Mutating a minibinder against an Azospirillum TonB family protein

The starting design is a 70-residue helical minibinder that lays its second and third helices against a TonB family protein from Azospirillum. All structures and outcomes here are computed, with nothing measured.

Target sequence: MAGNRDGVAAAGSAAGTAMGSGMNGSAVADAGAGVGSGGADAMRVYLEEVRRRLQARLAVPAEARRLRLGGTVLVRFTVQGDGSVPGESMAVLSGPGVAVLERAALETVARTAPFPPPPKPATVEVPVLFAVSVR

Starting binder: SKKEILLSKFRNYFSKLKKAAGKSEELIIKYVDEIQKIFKELFISGLFDKEVAKAYNNLAAKVVEIDKLL

A model of the two together, with the target as the first chain:
């Protein structure tokens, strides 16, 4: 695989769907093996907008900024057809083990909702990125 | 794949970062900067899955360790 560049887009869908599901969020079902599927593409594009909105609304907590804490928090939440997010649907799937960042990620989702209407209602997994810095 | 190529580059720079720790602040800053470019590309390309997120969190933990030594 690594020494052979052929089939990058098509190869490996049975072994993994990294490029197709490599959108920072996943729809309820891992819908895409890759490129070109109409429904999967629409959701993929939608989740790019969700990520952009979350990063635009992200407020780094003062404690995290003072201590130069960073990392990625993966958040799961359900986006309903009108773009709303039920509070009880939000959960942290994984994170850097830094409680203040995990809380900030969930608060950012809550503050950013409602999102634009999705192509279809879905439970999504979206990374919230807190930049790592030195000094 | 694009993801594999970028993660391979990350691992190379991460190894260099670990060797620079406690020796050269200039190299530490350089390698962290290069690594951040890699993860930014992964993020905008929609390739920030669970594996990539874990790798970024490993970087974050290592940078905290390095910062404590300074």

On binder helix 2, Ile28 and Val32 rest against target Val134, while Phe43 lies against target Arg51, Gln55, Pro127 and Leu129. Phe48, in the following loop, meets target Thr72 and Pro127. On helix 3, Tyr56 and Asn57 hydrogen-bond to the target backbone at Val132 and Thr72 respectively, and Asp67 forms a salt bridge with target Arg68. Each variant is compared with the parent sequence, meaning the best design so far. Mutations are always in the binder.

1. Against the parent sequence, lysine 3 to leucine with tyrosine 56 to leucine is predicted to give a much poorer binder. Position 3 makes no lasting contact either way. Tyr56 covers target Gly71, Leu129 and Val132, whereas leucine, in a different pose, meets only Gly70 and Gly71. Losing the ring and its hydrogen bond is the likelier cause.

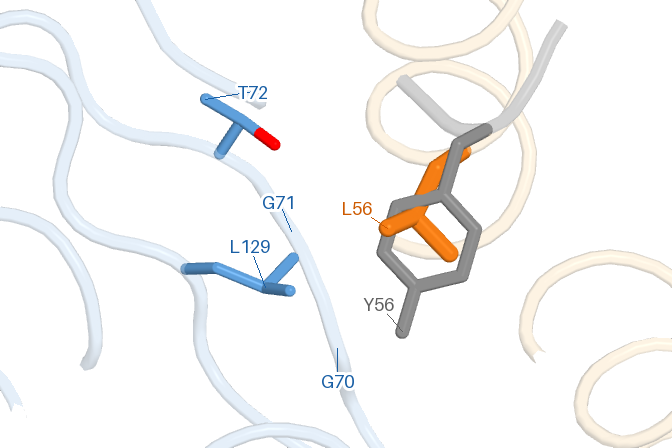
Tyrosine 56 to leucine near target Gly70, Gly71 and Leu129, with the old side chain gray, the new one orange and target residues blue. Only one of the repeated predictions is pictured each time, with dashes for its possible hydrogen bonds; some don't hold up in repeat predictions, and the text doesn't count them.

2. For tyrosine 56 to arginine alone, the prediction flags a large affinity loss. The binder has no reliable placement. Arginine can donate hydrogen bonds, but a flexible, charged chain probably substitutes badly for a ring beside target Leu129 and Val132.

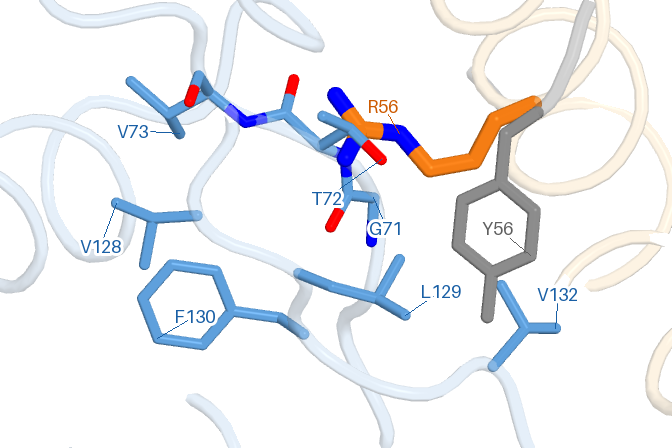
Tyrosine 56 to arginine, overlaid on the parent pose near target Gly71, Leu129 and Val132.

3. In the lysine 50 to leucine variant, predicted recognition of the target is better. Lysine lies against target Leu74, while leucine only grazes Leu74 and Ser94, so added contact does not explain the gain. Removing a charge beside a hydrophobic residue may help. Leu50 is carried forward.

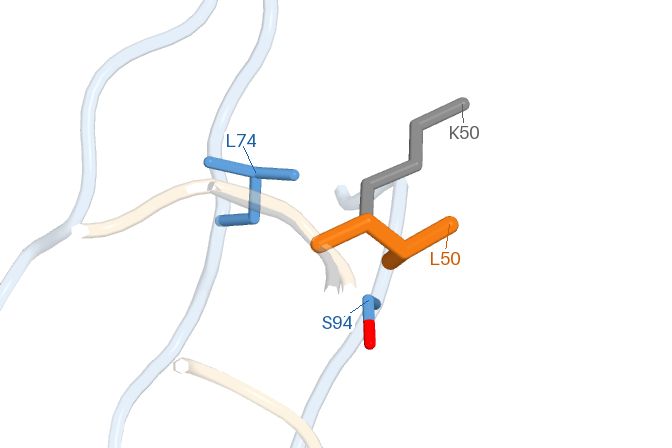
Lysine 50 to leucine beside target Leu74 and Ser94.

4. Lysine 40 to phenylalanine has a roughly neutral influence on predicted binding. Lysine has no stable partner, and the ring merely brushes target Ser13 as the pose shifts, apparently finding little to bury itself against. Lys40 stays.

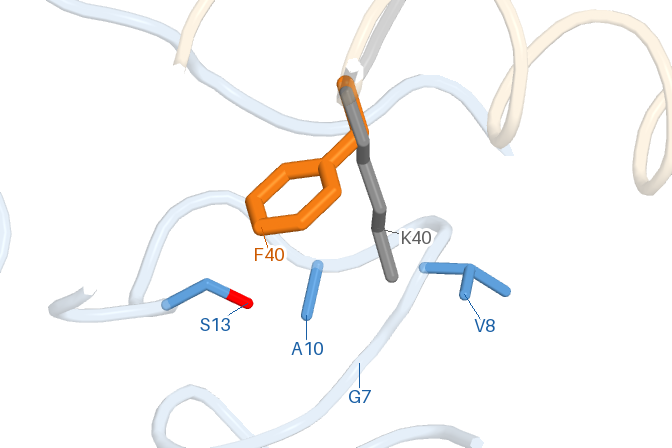
Lysine 40 to phenylalanine near target Val8, Ala10 and Ser13.

5. Valine 32 to phenylalanine with leucine 70 to glutamine is predicted to make a better binder than the parent. Valine reaches only target Val134, but the larger ring spans Val132, Ser133 and Val134, plausibly covering more nonpolar surface. The pose shifts, binder Gln36 loses its packing against target Val132, and position 70 gives up a faint contact with Val134. Both mutations are kept.

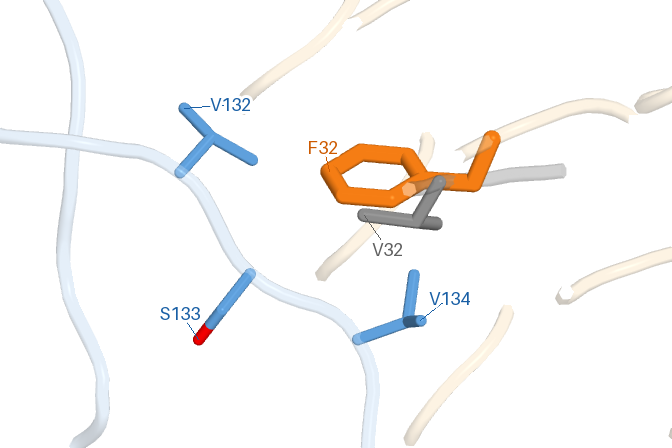
Valine 32 to phenylalanine along target Val132, Ser133 and Val134.

6. Phenylalanine 48 to methionine with tyrosine 56 to asparagine is flagged for a large predicted affinity loss. No dependable pose emerges. In the parent, both rings contact target Thr72 and Leu129, so this probably strips much of one hydrophobic cluster, though the two effects cannot be separated.

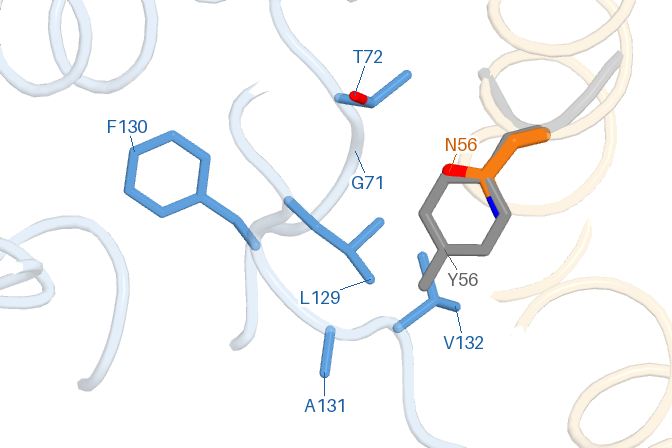
Tyrosine 56 to asparagine, overlaid on the parent pose near target Thr72, Leu129 and Val132.

7. With phenylalanine 48 to valine and asparagine 57 to alanine, modelled recognition is far poorer, and the binder's position is uncertain. Valine lacks the ring's reach toward target Pro127 and Leu129, and alanine has no amide to bond with the Thr72 backbone. Either could be responsible.

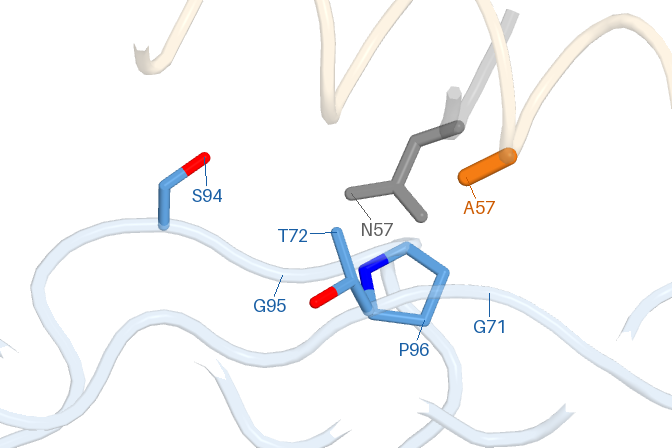
Asparagine 57 to alanine, overlaid on the parent pose near target Thr72 and Pro96.

8. Together, glycine 46 to alanine, asparagine 57 to tyrosine and aspartate 67 to leucine strongly disfavor predicted binding. There is no trustworthy pose to inspect. Tyrosine may be too bulky between target Thr72 and Pro96, leucine cannot pair with target Arg68, and alanine restricts a flexible loop position, so the cause stays open.

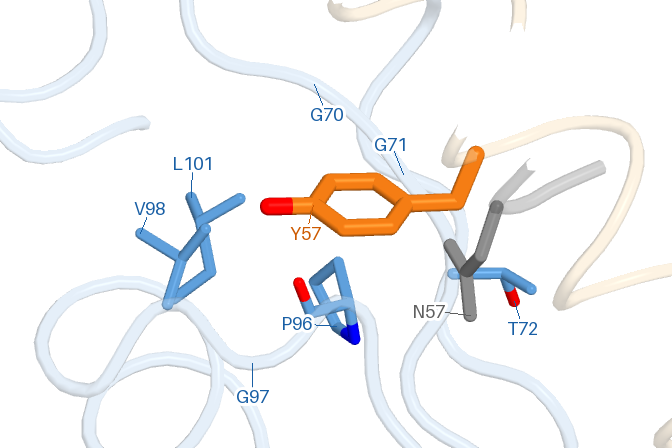
Asparagine 57 to tyrosine, overlaid on the parent pose near target Gly71, Thr72 and Pro96.

9. Against the parent, phenylalanine 43 to leucine, alanine 53 to methionine and valine 63 to isoleucine are predicted to leave a much poorer binder. In the shifted pose, position 43 leaves its patch around target Arg51 and Pro127, Phe48 loses target Pro127 and Leu129, and Ile63 keeps target Val134 but not Val132. Met53 gains packing against target Thr72, Leu74 and Pro127, apparently too little to compensate.

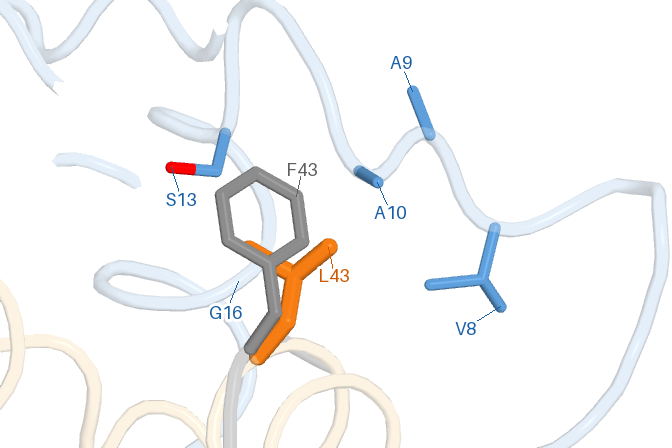
Phenylalanine 43 to leucine, with target Ala9, Ser13 and Gly16 drawn.

10. Returning phenylalanine 32 to valine flags a large loss of predicted affinity. Its contact shrinks to target Val134, and packing regained by binder Gln36 and Ala53 does not make up for it. Since Gln70 is still present, this isolates the value of the ring.

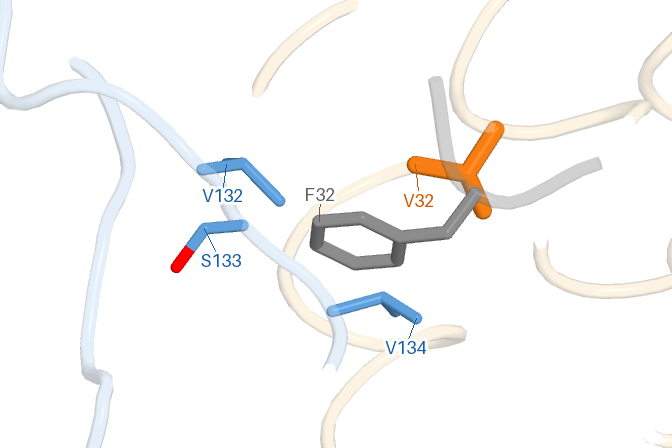
Phenylalanine 32 to valine along target Val132, Ser133 and Val134.

11. In the variant with leucine 50 to lysine and tyrosine 56 to asparagine, computed recognition is far poorer. Lys50 still meets target Leu74. Asn56 hydrogen-bonds to target Thr72 but loses the tyrosine's packing and its bond to Val132. That is probably costly, although an earlier gain is also undone here.

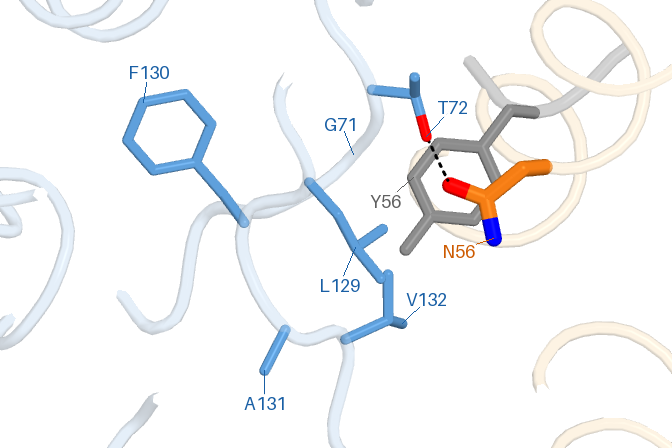
Tyrosine 56 to asparagine near target Thr72, Leu129 and Val132.

12. Lysine 54 to arginine with tyrosine 56 to serine disfavors predicted binding, though less severely. Either residue at 54 only skims target Ser94. Ser56 bonds to target Thr72 and leaves Leu129 and Val132 untouched, again suggesting that a hydrogen bond alone cannot replace tyrosine.

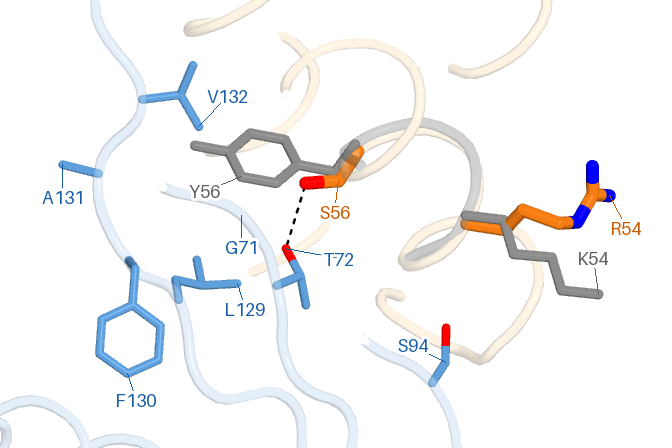
Tyrosine 56 to serine and lysine 54 to arginine near target Thr72, Ser94 and Val132.

13. Glutamine 36 to asparagine with phenylalanine 48 to isoleucine is predicted to give a much poorer binder, with no well-defined pose. Gln36 hardly contacts target Val132 in the parent, so suspicion falls on position 48. Branched isoleucine may fit target Thr72, Pro127 and Leu129 less well than a flat ring.

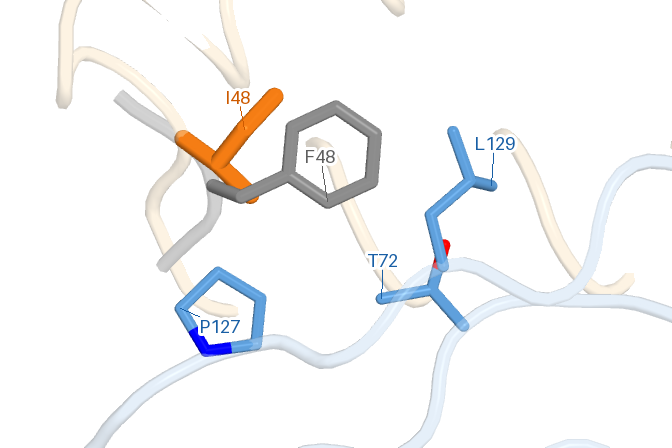
Phenylalanine 48 to isoleucine near target Thr72, Pro127 and Leu129.

14. For isoleucine 29 to histidine, phenylalanine 32 to tryptophan and phenylalanine 43 to leucine, the flag is a large predicted affinity loss. His29 gains target Val134 and Arg135, Trp32 bonds to the target's Val132 backbone, and Leu43 retains the phenylalanine's partners. However, the pose shifts, pulling Phe48 off target Thr72 and Pro127, and Leu50 off target Leu74. Those losses may outweigh the gains.

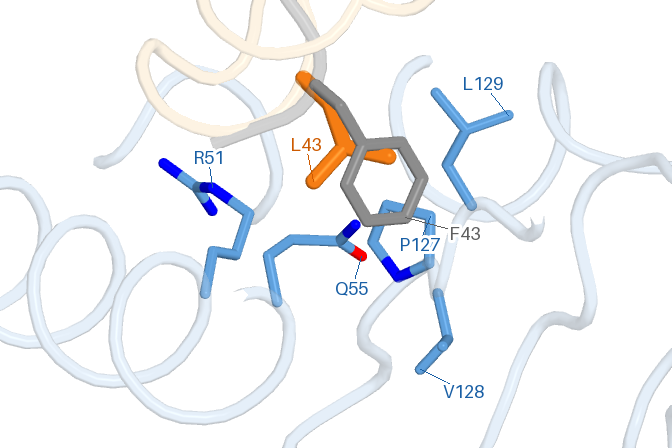
Phenylalanine 43 to leucine among target Arg51, Gln55, Pro127 and Leu129.

15. In the isoleucine 44 to aspartate variant, predicted recognition is much poorer. Isoleucine only grazes target Arg51, and aspartate forms no salt bridge with it, brushing Thr17 and Ala18 instead. Neighboring Phe43 loses target Gln55 and Pro127, so the charge may unsettle this end of the helix.

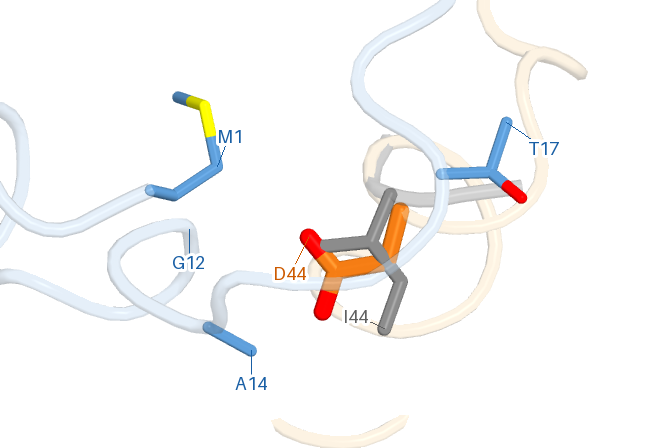
Isoleucine 44 to aspartate near target Gly12, Ala14 and Thr17.

16. Serine 45 to lysine, alanine 53 to isoleucine and aspartate 67 to asparagine together favor predicted binding. Position 45 has no lasting contact either way. Ile53 fills in against target Thr72 and Leu74, where alanine hardly reached Thr72. Asn67 trades the salt bridge for packing against target Arg68 and a hydrogen bond to the Ser133 backbone. As the pose shifts, Ile28 gains target Val134, while Phe48 loses target Leu129 and Tyr56 loses target Thr72. No single mutation can be credited, and all are carried forward.

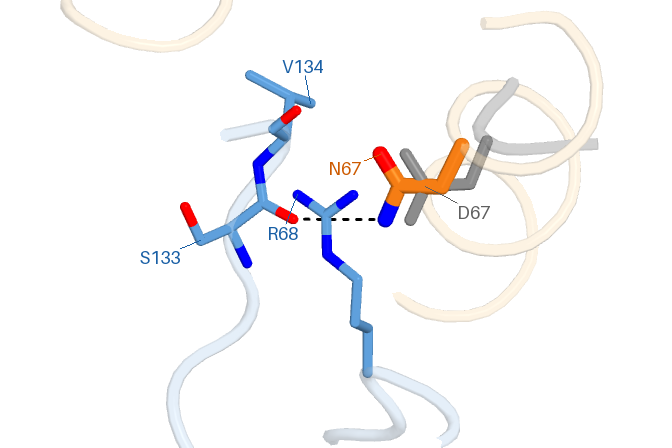
Aspartate 67 to asparagine beside target Arg68, Ser133 and Val134.

17. Against the parent, glycine 46 to glutamine is predicted to leave binding about unchanged. Glycine only skims target Arg51, whereas glutamine hydrogen-bonds to target Glu48. An exposed bond like this may do little better than water. Gly46 stays.

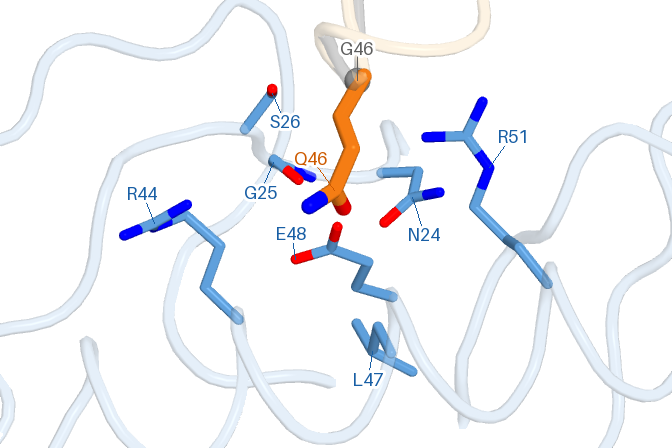
Glycine 46 to glutamine near target Arg44, Glu48 and Arg51.

The best design is variant 16, which carries Phe32, Lys45, Leu50, Ile53, Asn67 and Gln70. It is predicted to bind far better than the starting design, with a confidently modelled interface.

Final binder: SKKEILLSKFRNYFSKLKKAAGKSEELIIKYFDEIQKIFKELFIKGLFDLEVIKAYNNLAAKVVEINKLQ

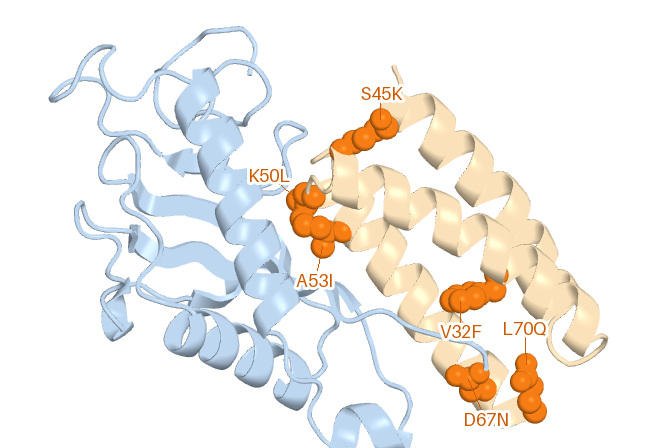
The final complex, with the target pale blue, the binder pale orange and side chains that differ from the start as orange spheres.

For this target, the predictions favor nonpolar coverage of its strands and its Val132 to Val134 segment, anchored by hydrogen bonds to its backbone. The clearest binder preferences are phenylalanine at 32, supported by Ile28 and Val63, and tyrosine at 56, which supplies both a ring and a bond to target Val132. Leucine is favored over lysine at 50. Phe43 and Phe48 around target Pro127, and Asn57 at target Thr72, look worth keeping, though they were only replaced alongside other mutations. Ile53 against target Leu74 and Asn67 beside target Ser133 likewise have support only as part of a group.

The predictions argue against shrinking 32, replacing Tyr56 with aliphatic, small polar or charged residues, putting aspartate at 44, or gaining new contacts at the expense of the aromatic ones. Larger side chains at the peripheral positions 40 and 46 bring no clear predicted benefit.